# Reading an antibody interface on a PepSY domain, one substitution at a time

## The surface under the antibody

The target is a PepSY domain-containing protein from Phyllobacteriaceae. The binder is an antibody Fv, a heavy-chain and a light-chain variable domain. It covers a mostly stranded face of the target: Tyr60, Arg62, Gly65, Gly66, Lys67, Val68 and Ile70 lie in strands, Ala63, Asp64 and Arg81 in loops, and Ser39 in a helix. The patch is mixed, with greasy side chains, both charges, and glycines that leave backbone exposed.

Every structure and every outcome here is a computed prediction; no assay has tested whether any of these designs binds.

Residues are counted sequentially along each chain. Each step is compared with the parent, the best design so far.

Target: MRQMLIALAATAGFTAAAFAQPPRDARPLSEILATIEASGDVAYFDEVEWDSDGYWEIEYYRADGGKVKIDVDPVSGETRR

Starting design: VH: EVQLVESGGGLVQPGGSLRLSCAASGFSIGINGVHWVRQAPGKGLEWVASIVPRSGRKSYADSVKGRFTISADTSKNTAYLQMNSLRAEDTAVYYCARRGDDFTVYWGQGTLVTVSS VL: DIQMTQSPSSLSASVGDRVTITCRASQSVLFFVAWYQQKPGKAPKLLIYSADDLESGVPSRFSGSRSGTDFTLTISSLQPEDFATYYCQQDYTLPWTFGQGTKVEIK

This is the structural model for those sequences.
């Protein structure tokens, strides 16, 4: 049945949907990084990557020499993990 | 496999000096920070100093600024804490600790410093 | 400096009890709080990092949580080997600061 095929494909697509890029209402990445620099005691950023699960994956070194990996919601700018 | 071994503790009179060593194995001290944390007998933990050898960045607790100097020799994979003008309140077990990735921290077993007349 | 206010300073409990220890940071430290266990004559042992992440090899009866600047360590069912002193620590900024400790004693 045409309806069953379309529903299965659409359901699989929506339930497993990945974000190829940040949503249009996302905060600018530069604003997100500036917020982290202002509060996170950042020495430098090592890696910034868009995760297809819908988050920025941000790795940076702290002034204490620790390497930090955090996941950041692109819309709210809040850290989740 | 990551291991930190402190040495150089002992008994010293007020005003004296000691140099502590923190020998590292299983990782290079050149990348992540090496820290000294002390614990006075029966007391809590107090951060003392840190170094990031690659950048040369050093930081000190206010209680030790001007008296203690942290350093590292990357060729020996060892960090040092030079302690001068020692006071009775510096009596503690001194731990070295190393930052790992993802917030992990590795600790040595500590070396005792006693400052007493 | 960021102060970590830990409570209680000591508690008595029996094997099997649920134990809860709290820490409050004097200002925001996000999730950058660790919990340590320390037994006499030993170095601190990392239990929890990043407020709620369990360190490798640590039993699942240990857990951490965060609500704003309030952090909690929970032992769901206390075991004989859990009688020790526990410390919270913020590693958000230097200087690292620690709670004063909570001694967990057998009842």
């Amino acid at each position: 049945m045409r309806q069953m095929l379309i529903a299965l494909a659409a359901t699989a697509g929506f339930t497993a949907a990945a974000f190829a890029q940040p949503p249009r209402d996302a905060r600018p990445l530069s604003e997100i990084l500036a917020t982290i620099e202002a509060s996170g005691d950042v020495a430098y950023f090592d890696e910034v990557e868009w995760d297809s699960d819908g988050y920025w994956e941000i790795e940076y070194y702290r002034a204490d020499g620790g390497k930090v990996k955090i996941d950041v919601d692109p819309v709210s700018g809040e850290t989740r993990r | 496999e990551v291991q930190l071994v402190e040495s150089g503790g002992g008994l010293v009179q007020p005003g004296g000096s000691l140099r502590l060593s923190c020998a590292a194995s299983g990782f290079s001290i050149g990348i992540n920070g090496v820290h000294w944390v002390r614990q006075a007998p029966g007391k809590g933990l107090e951060w003392v100093a840190s170094i990031v050898p690659r950048s040369g960045r050093k930081s000190y607790a206010d209680s030790v600024k001007g008296r203690f100097t942290i350093s590292a020799d990357t060729s020996k994979n060892t960090a040092y804490l030079q302690m001068n003008s020692l006071r009775a309140e510096d009596t503690a077990v001194y731990y070295c600790a190393r930052r790992g990735d993802d917030f992990t921290v590795y600790w040595g077993q500590g070396t005792l410093v006693t400052v007493s007349s | 400096d960021i102060q970590m206010t830990q409570s209680p300073s000591s508690l008595s409990a029996s094997v099997g009890d649920r134990v809860t220890i709290t820490c409050r940071a004097s200002q925001s430290v996000l999730f950058f709080v660790a919990w340590y266990q320390q037994k006499p004559g030993k170095a601190p042992k990392l239990l929890i990092y990043s407020a709620d992440d369990l360190e490798s090899g640590v039993p699942s009866r240990f857990s951490g949580s965060r609500s704003g600047t309030d952090f909690t360590l929970t032992i769901s069912s206390l075991q004989p080997e859990d009688f020790a002193t526990y410390y919270c620590q913020q590693d958000y900024t230097l200087p690292w600061t620690f709670g004063q400790g909570t001694k967990v004693e057998i009842k």

## Light-chain CDR3 and heavy-chain CDR1

Step 1 makes the light-chain substitution Y92F, in CDR3. It outperforms the starting design in silico and becomes the parent. The start has no confidently predicted pose, so the old contacts of Tyr92 are unknown. In the new model, light-chain Phe92 rests against the target's Ser39. Phe keeps the aromatic ring and drops the hydroxyl, so a less polar ring probably suits this spot.

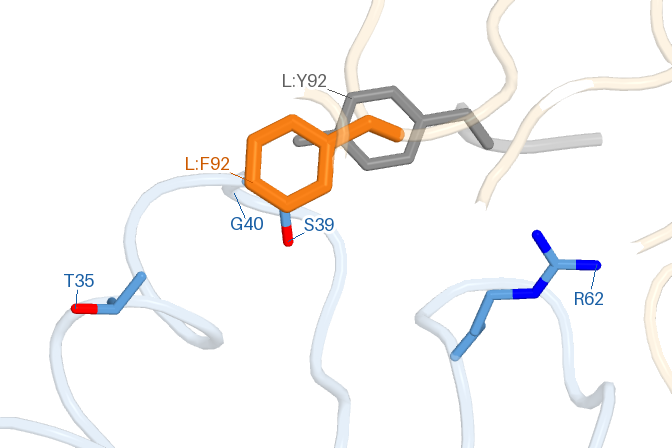
Close-up of light-chain Y92F, with the old side chain in gray, the new one in orange and the target's Thr35, Ser39, Gly40 and Arg62 in blue. These views use one predicted model apiece and draw its polar contacts as dashes; the discussion ignores those that don't recur across predictions.

Step 2 tries S28T in the heavy-chain CDR1. It underperforms the parent in silico, and the parent stays. Heavy-chain Ser28 has no lasting contact with the target, and the Thr28 variant yields no pose that can be trusted. The change adds only a methyl group, and the contacts do not explain the drop.

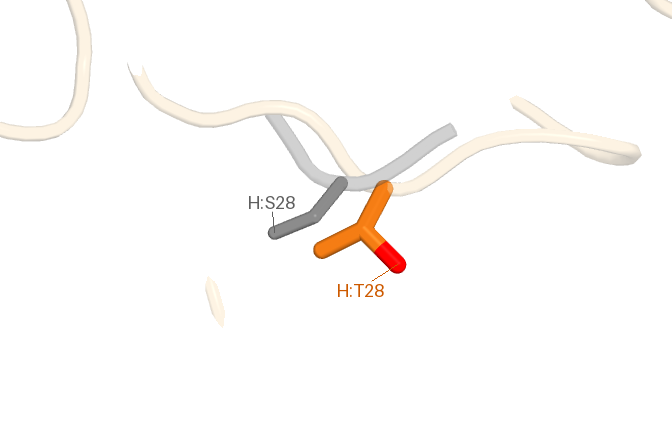
Close-up of heavy-chain S28T, the variant laid onto the earlier design's pose, with no target residue near enough to be drawn.

Step 3 returns to the light-chain CDR3 with T93S. It performs on a par with the parent in silico, so it is not carried forward. The side chain of light-chain Thr93 hydrogen-bonds to the backbone of the target's Ser39 and also touches that residue. Ser93 keeps the touch but not the hydrogen bond. That bond probably contributes little here.

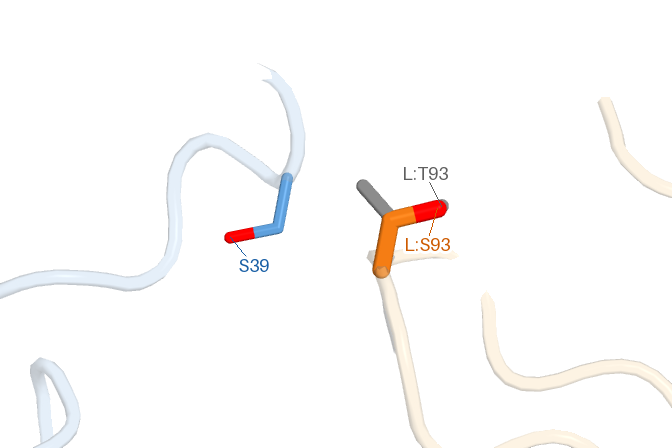
Close-up of light-chain T93S beside the target's Ser39.

Step 4 places a greasy side chain in the heavy-chain CDR1 with N32L. It underperforms the parent by a wide margin in silico and is set aside. In the parent, the side chain of heavy-chain Asn32 hydrogen-bonds to the backbone of the target's Asp64. Leucine's side chain cannot form such a bond, which likely matters here; the variant has no reliable pose to show what replaces it.

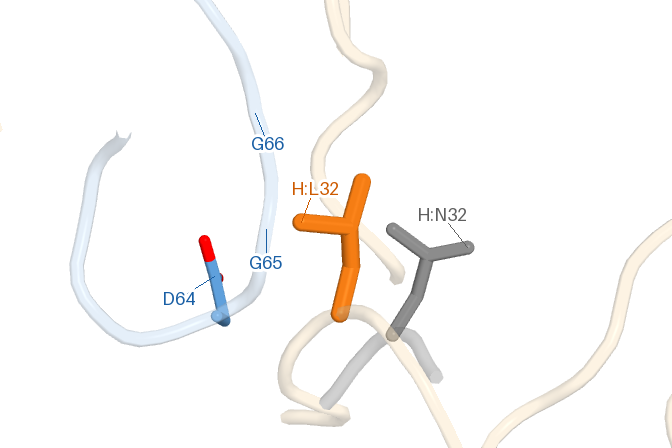
Close-up of heavy-chain N32L, laid onto the earlier design's pose, with the target's Asp64, Gly65 and Gly66.

## The heavy-chain loops around Arg62, Asp64 and Val68

Step 5 puts a charge into the heavy-chain CDR3 with F103K. It falls far short of the parent in silico, and Phe103 is retained. That Phe lies against the target's Arg62 and Val68. Lysine gives up the aromatic ring and brings a positive charge close to Arg62, a plausible reason for the large drop, although the variant's own pose is too uncertain to read.

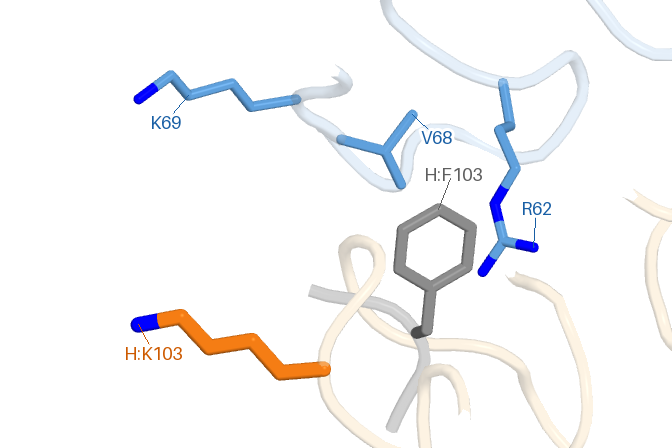
Close-up of heavy-chain F103K, laid onto the earlier design's pose, with the target's Arg62, Val68 and Lys69.

Step 6 changes the heavy-chain CDR1 with H35R. It, too, underperforms by a wide margin in silico, leaving the parent unchanged. The side chain of heavy-chain His35 hydrogen-bonds to the target's Asp64. Arginine's positive charge might seem a good match for that acid, but opposite charge alone does not rescue the design. Arginine is longer than histidine and may not fit; no dependable pose is available to check.

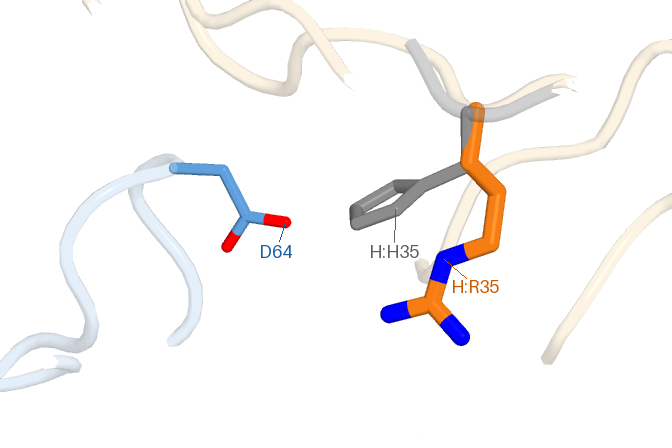
Close-up of heavy-chain H35R, laid onto the earlier design's pose, with the target's Asp64.

Step 7 revisits the heavy-chain CDR3 with F103L. It outperforms the parent in silico and takes its place. Heavy-chain Leu103 still covers the target's Arg62 and Val68, as Phe103 did. Around it, heavy-chain Asn32 now touches Gly65, and heavy-chain Asp101 pairs backbone to backbone with Lys67 in place of its side-chain bond to that backbone. Heavy-chain Arg99 leaves Asp41 and Arg62 and settles on Gly66. A smaller greasy side chain probably lets the loop sit better.

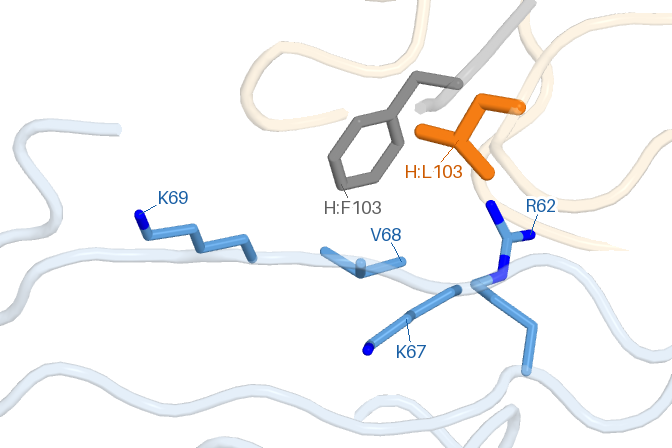
Close-up of heavy-chain F103L with the target's Arg62, Lys67, Val68 and Lys69.

Step 8 makes the heavy-chain CDR1 substitution G30N. It matches the parent in silico, and Gly30 stays. Neither Gly30 nor Asn30 makes a lasting contact with the target. The larger polar side chain therefore finds no partner, in keeping with the flat result.

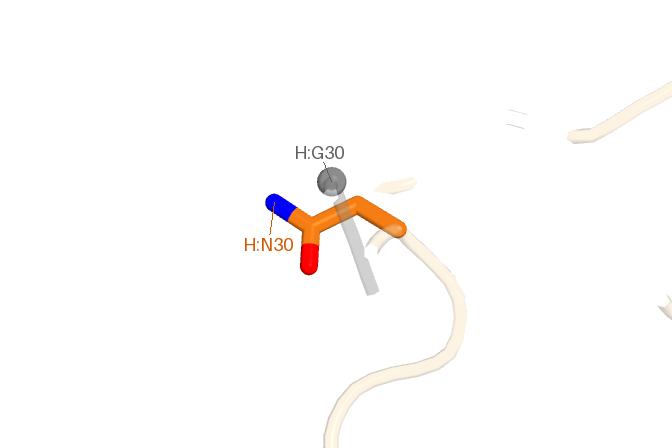
Close-up of heavy-chain G30N, with no target residue near enough to be drawn.

## The light-chain CDR1 on the strands

Step 9 combines three light-chain substitutions, F31Y + F32Y + F92Q, the first two in CDR1 and the third in CDR3. Together they underperform the parent in silico and are dropped. Light-chain Tyr31 keeps the target's Ile70 and Arg81 but trades Val68 for Thr79. Light-chain Tyr32 gains a hydrogen bond to Tyr60 and keeps Val68, yet no longer covers Arg62. Light-chain Gln92 adds a side-chain hydrogen bond to the backbone of Ser39, while the backbone bond from position 92 to Arg62 remains. The added polar groups apparently do not repay what the set costs, but no single change can be blamed.

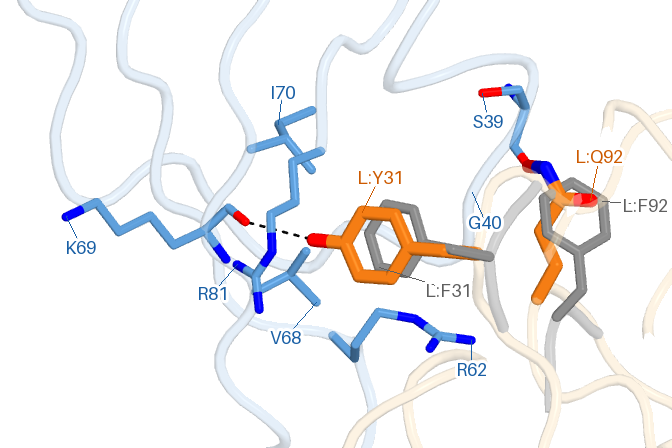
Close-up of light-chain F31Y and F92Q with the target's Ser39, Gly40, Arg62, Val68, Lys69, Ile70 and Arg81.

Step 10 tests light-chain F32L in CDR1. It performs about as well as the parent in silico, so Phe32 is kept. Leu32 still covers the target's Val68 but no longer reaches Arg62. Elsewhere, light-chain Thr93 gains contact with Ser39, while heavy-chain Asn32 loses Gly65 and heavy-chain Asp101 loses its backbone pairing with Lys67. Leucine remains greasy, which probably preserves the essential character of the site.

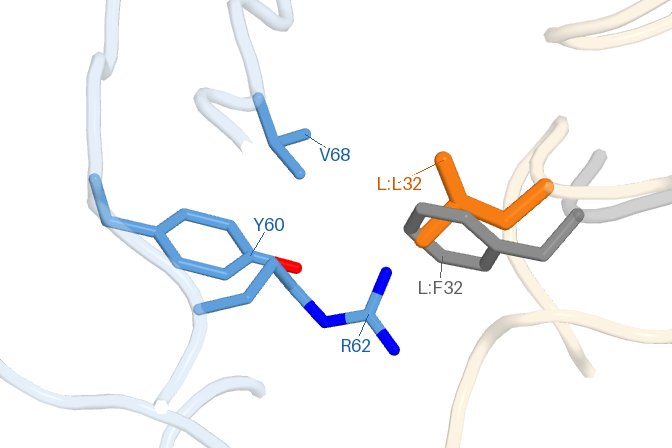
Close-up of light-chain F32L with the target's Tyr60, Arg62 and Val68.

Step 11 enlarges the same light-chain residue with F32W. It underperforms the parent by a wide margin in silico and is discarded. Trp32 covers the same target residues as Phe32, Arg62 and Val68, while heavy-chain Asp101 again loses its pairing with Lys67. That loss also accompanied the neutral F32L, so it cannot account for the fall. Tryptophan's extra bulk may be the problem, though the contacts do not show it.

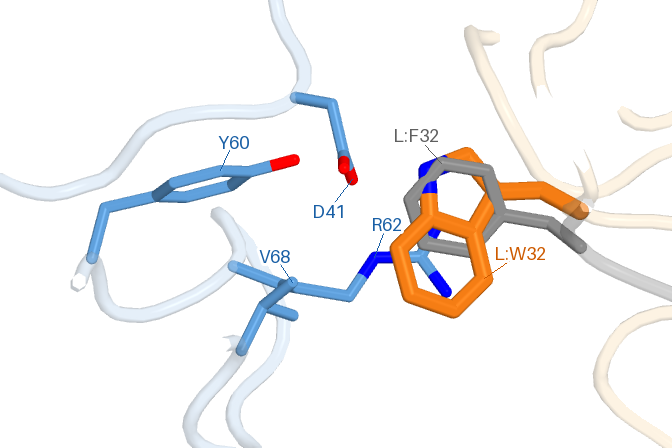
Close-up of light-chain F32W with the target's Asp41, Tyr60, Arg62 and Val68.

## Combined changes across the loops

Step 12 joins three heavy-chain substitutions, G33S + V52S + R99K, one in each CDR. The set falls far below the parent in silico, and none is carried forward. In the parent, heavy-chain Gly33 pairs backbone to backbone with the target's Asp64, Val52 lies on Ala63 and Asp64, and Arg99 forms a salt bridge with Asp64 while touching Gly66. Lysine preserves the positive charge at 99, but serine makes position 52 polar. With no trustworthy pose, the cause cannot be assigned to one residue.

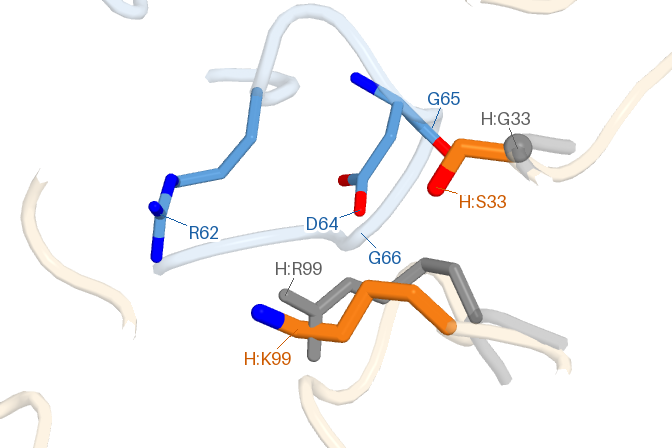
Close-up of heavy-chain R99K and G33S, laid onto the earlier design's pose, with the target's Arg62, Asp64, Gly65 and Gly66.

Step 13 brings together heavy-chain G100A + L103G and light-chain F92Y, all in CDR3 loops. The combination underperforms the parent by a wide margin in silico and is rejected. Heavy-chain Gly100 only grazes the target's Gly65 and Gly66, whereas Leu103 covers Arg62 and Val68. Glycine at 103 has no side chain to cover them, a likely contributor, but the other two changes may share the cost. The variant's pose is not reliable.

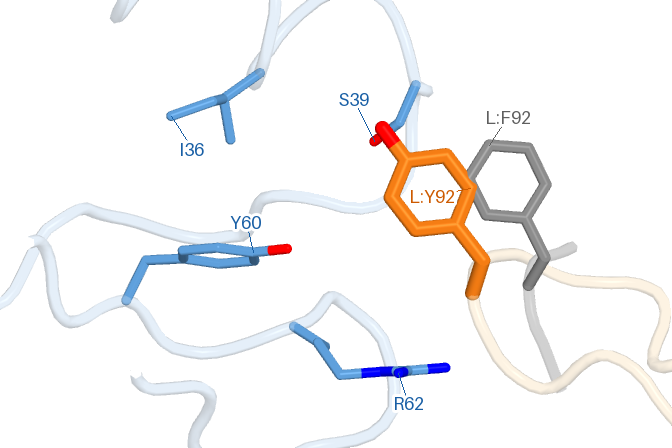
Close-up of light-chain F92Y with the target's Ile36, Ser39, Tyr60 and Arg62.

Step 14 combines heavy-chain G33A + R57S, in CDR1 and CDR2, with light-chain T93S in CDR3. The trio outperforms the parent in silico, and all three are carried forward. Heavy-chain Ala33 retains the backbone pairing with the target's Asp64 and adds side-chain contact there. Arg57 had only grazed Gly40, Asp41 and Ala63, and Ser57 touches nothing steadily; light-chain residue 93 still grazes Arg62. There are costs: heavy-chain His35 loses its hydrogen bond to Asp64, Val52 loses contact with it, and light-chain Asp91 comes near that like charge. The small methyl of Ala33 may help, but the gain belongs to the set.

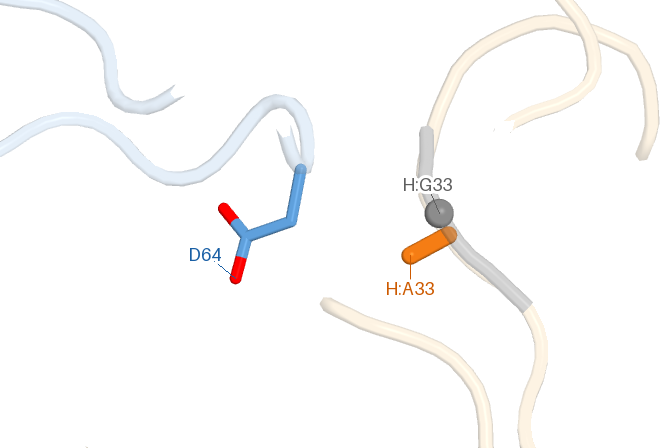
Close-up of heavy-chain G33A with the target's Asp64.

## The light-chain CDR1 near Tyr60

Step 15 makes the light-chain substitution L30R in CDR1. It outperforms the parent in silico and becomes the new parent. Leu30 only grazes the target's Ser39, whereas the side chain of Arg30 hydrogen-bonds to Tyr60. The backbone bond from light-chain Phe92 to Arg62 disappears. A long polar side chain that reaches Tyr60 plausibly outweighs that loss.

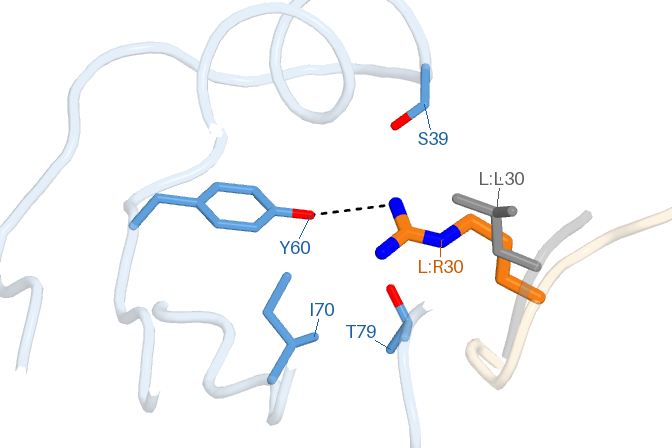
Close-up of light-chain L30R with the target's Ser39, Tyr60, Ile70 and Thr79.

## The complete interface

The design from step 15 is the best overall. It is predicted to be far better than the start, with moderate confidence in its modelled interface.

Final design: VH: EVQLVESGGGLVQPGGSLRLSCAASGFSIGINAVHWVRQAPGKGLEWVASIVPRSGSKSYADSVKGRFTISADTSKNTAYLQMNSLRAEDTAVYYCARRGDDLTVYWGQGTLVTVSS VL: DIQMTQSPSSLSASVGDRVTITCRASQSVRFFVAWYQQKPGKAPKLLIYSADDLESGVPSRFSGSRSGTDFTLTISSLQPEDFATYYCQQDFSLPWTFGQGTKVEIK

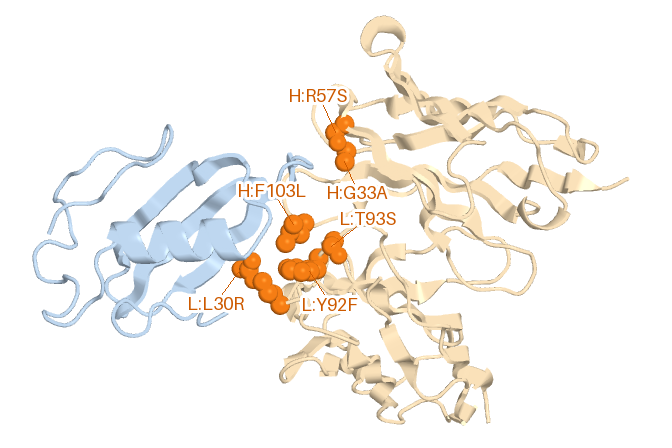
The whole final complex, with the target in pale blue, the binder in pale orange and the side chains that differ from the start as orange spheres.

## What this target wants from a binder

The predictions favor a greasy center. Heavy-chain 103 wants a medium-sized greasy residue: leucine is preferred to phenylalanine, lysine is strongly disfavored, and glycine appears only in a failing set. Light-chain 32 accepts phenylalanine or leucine against Val68, but not tryptophan. Light-chain Phe31 covers Val68, Ile70 and Arg81. At light-chain 92, phenylalanine is favored over tyrosine.

Around Asp64, the predictions favor a close, modest fit. Heavy-chain 32 should stay asparagine rather than leucine, and heavy-chain 35 should not become arginine. Alanine is tolerated at heavy-chain 33 in a successful set; serine there was tried only in a poor one. Heavy-chain Arg99 supplies a salt bridge to Asp64, and its replacement by lysine was never tested alone.

At the edges, polar and charged side chains have clear modelled partners. Light-chain Arg30 reaches Tyr60, light-chain Asp52 and Asp53 form salt bridges with Arg81, and light-chain Asp91 forms one with Arg62. These acids were never varied, so their value is inferred from the model alone. What to avoid is a positive charge at heavy-chain 103, excess bulk at light-chain 32, and the assumption that an added hydrogen bond or a matching charge is enough to improve a design.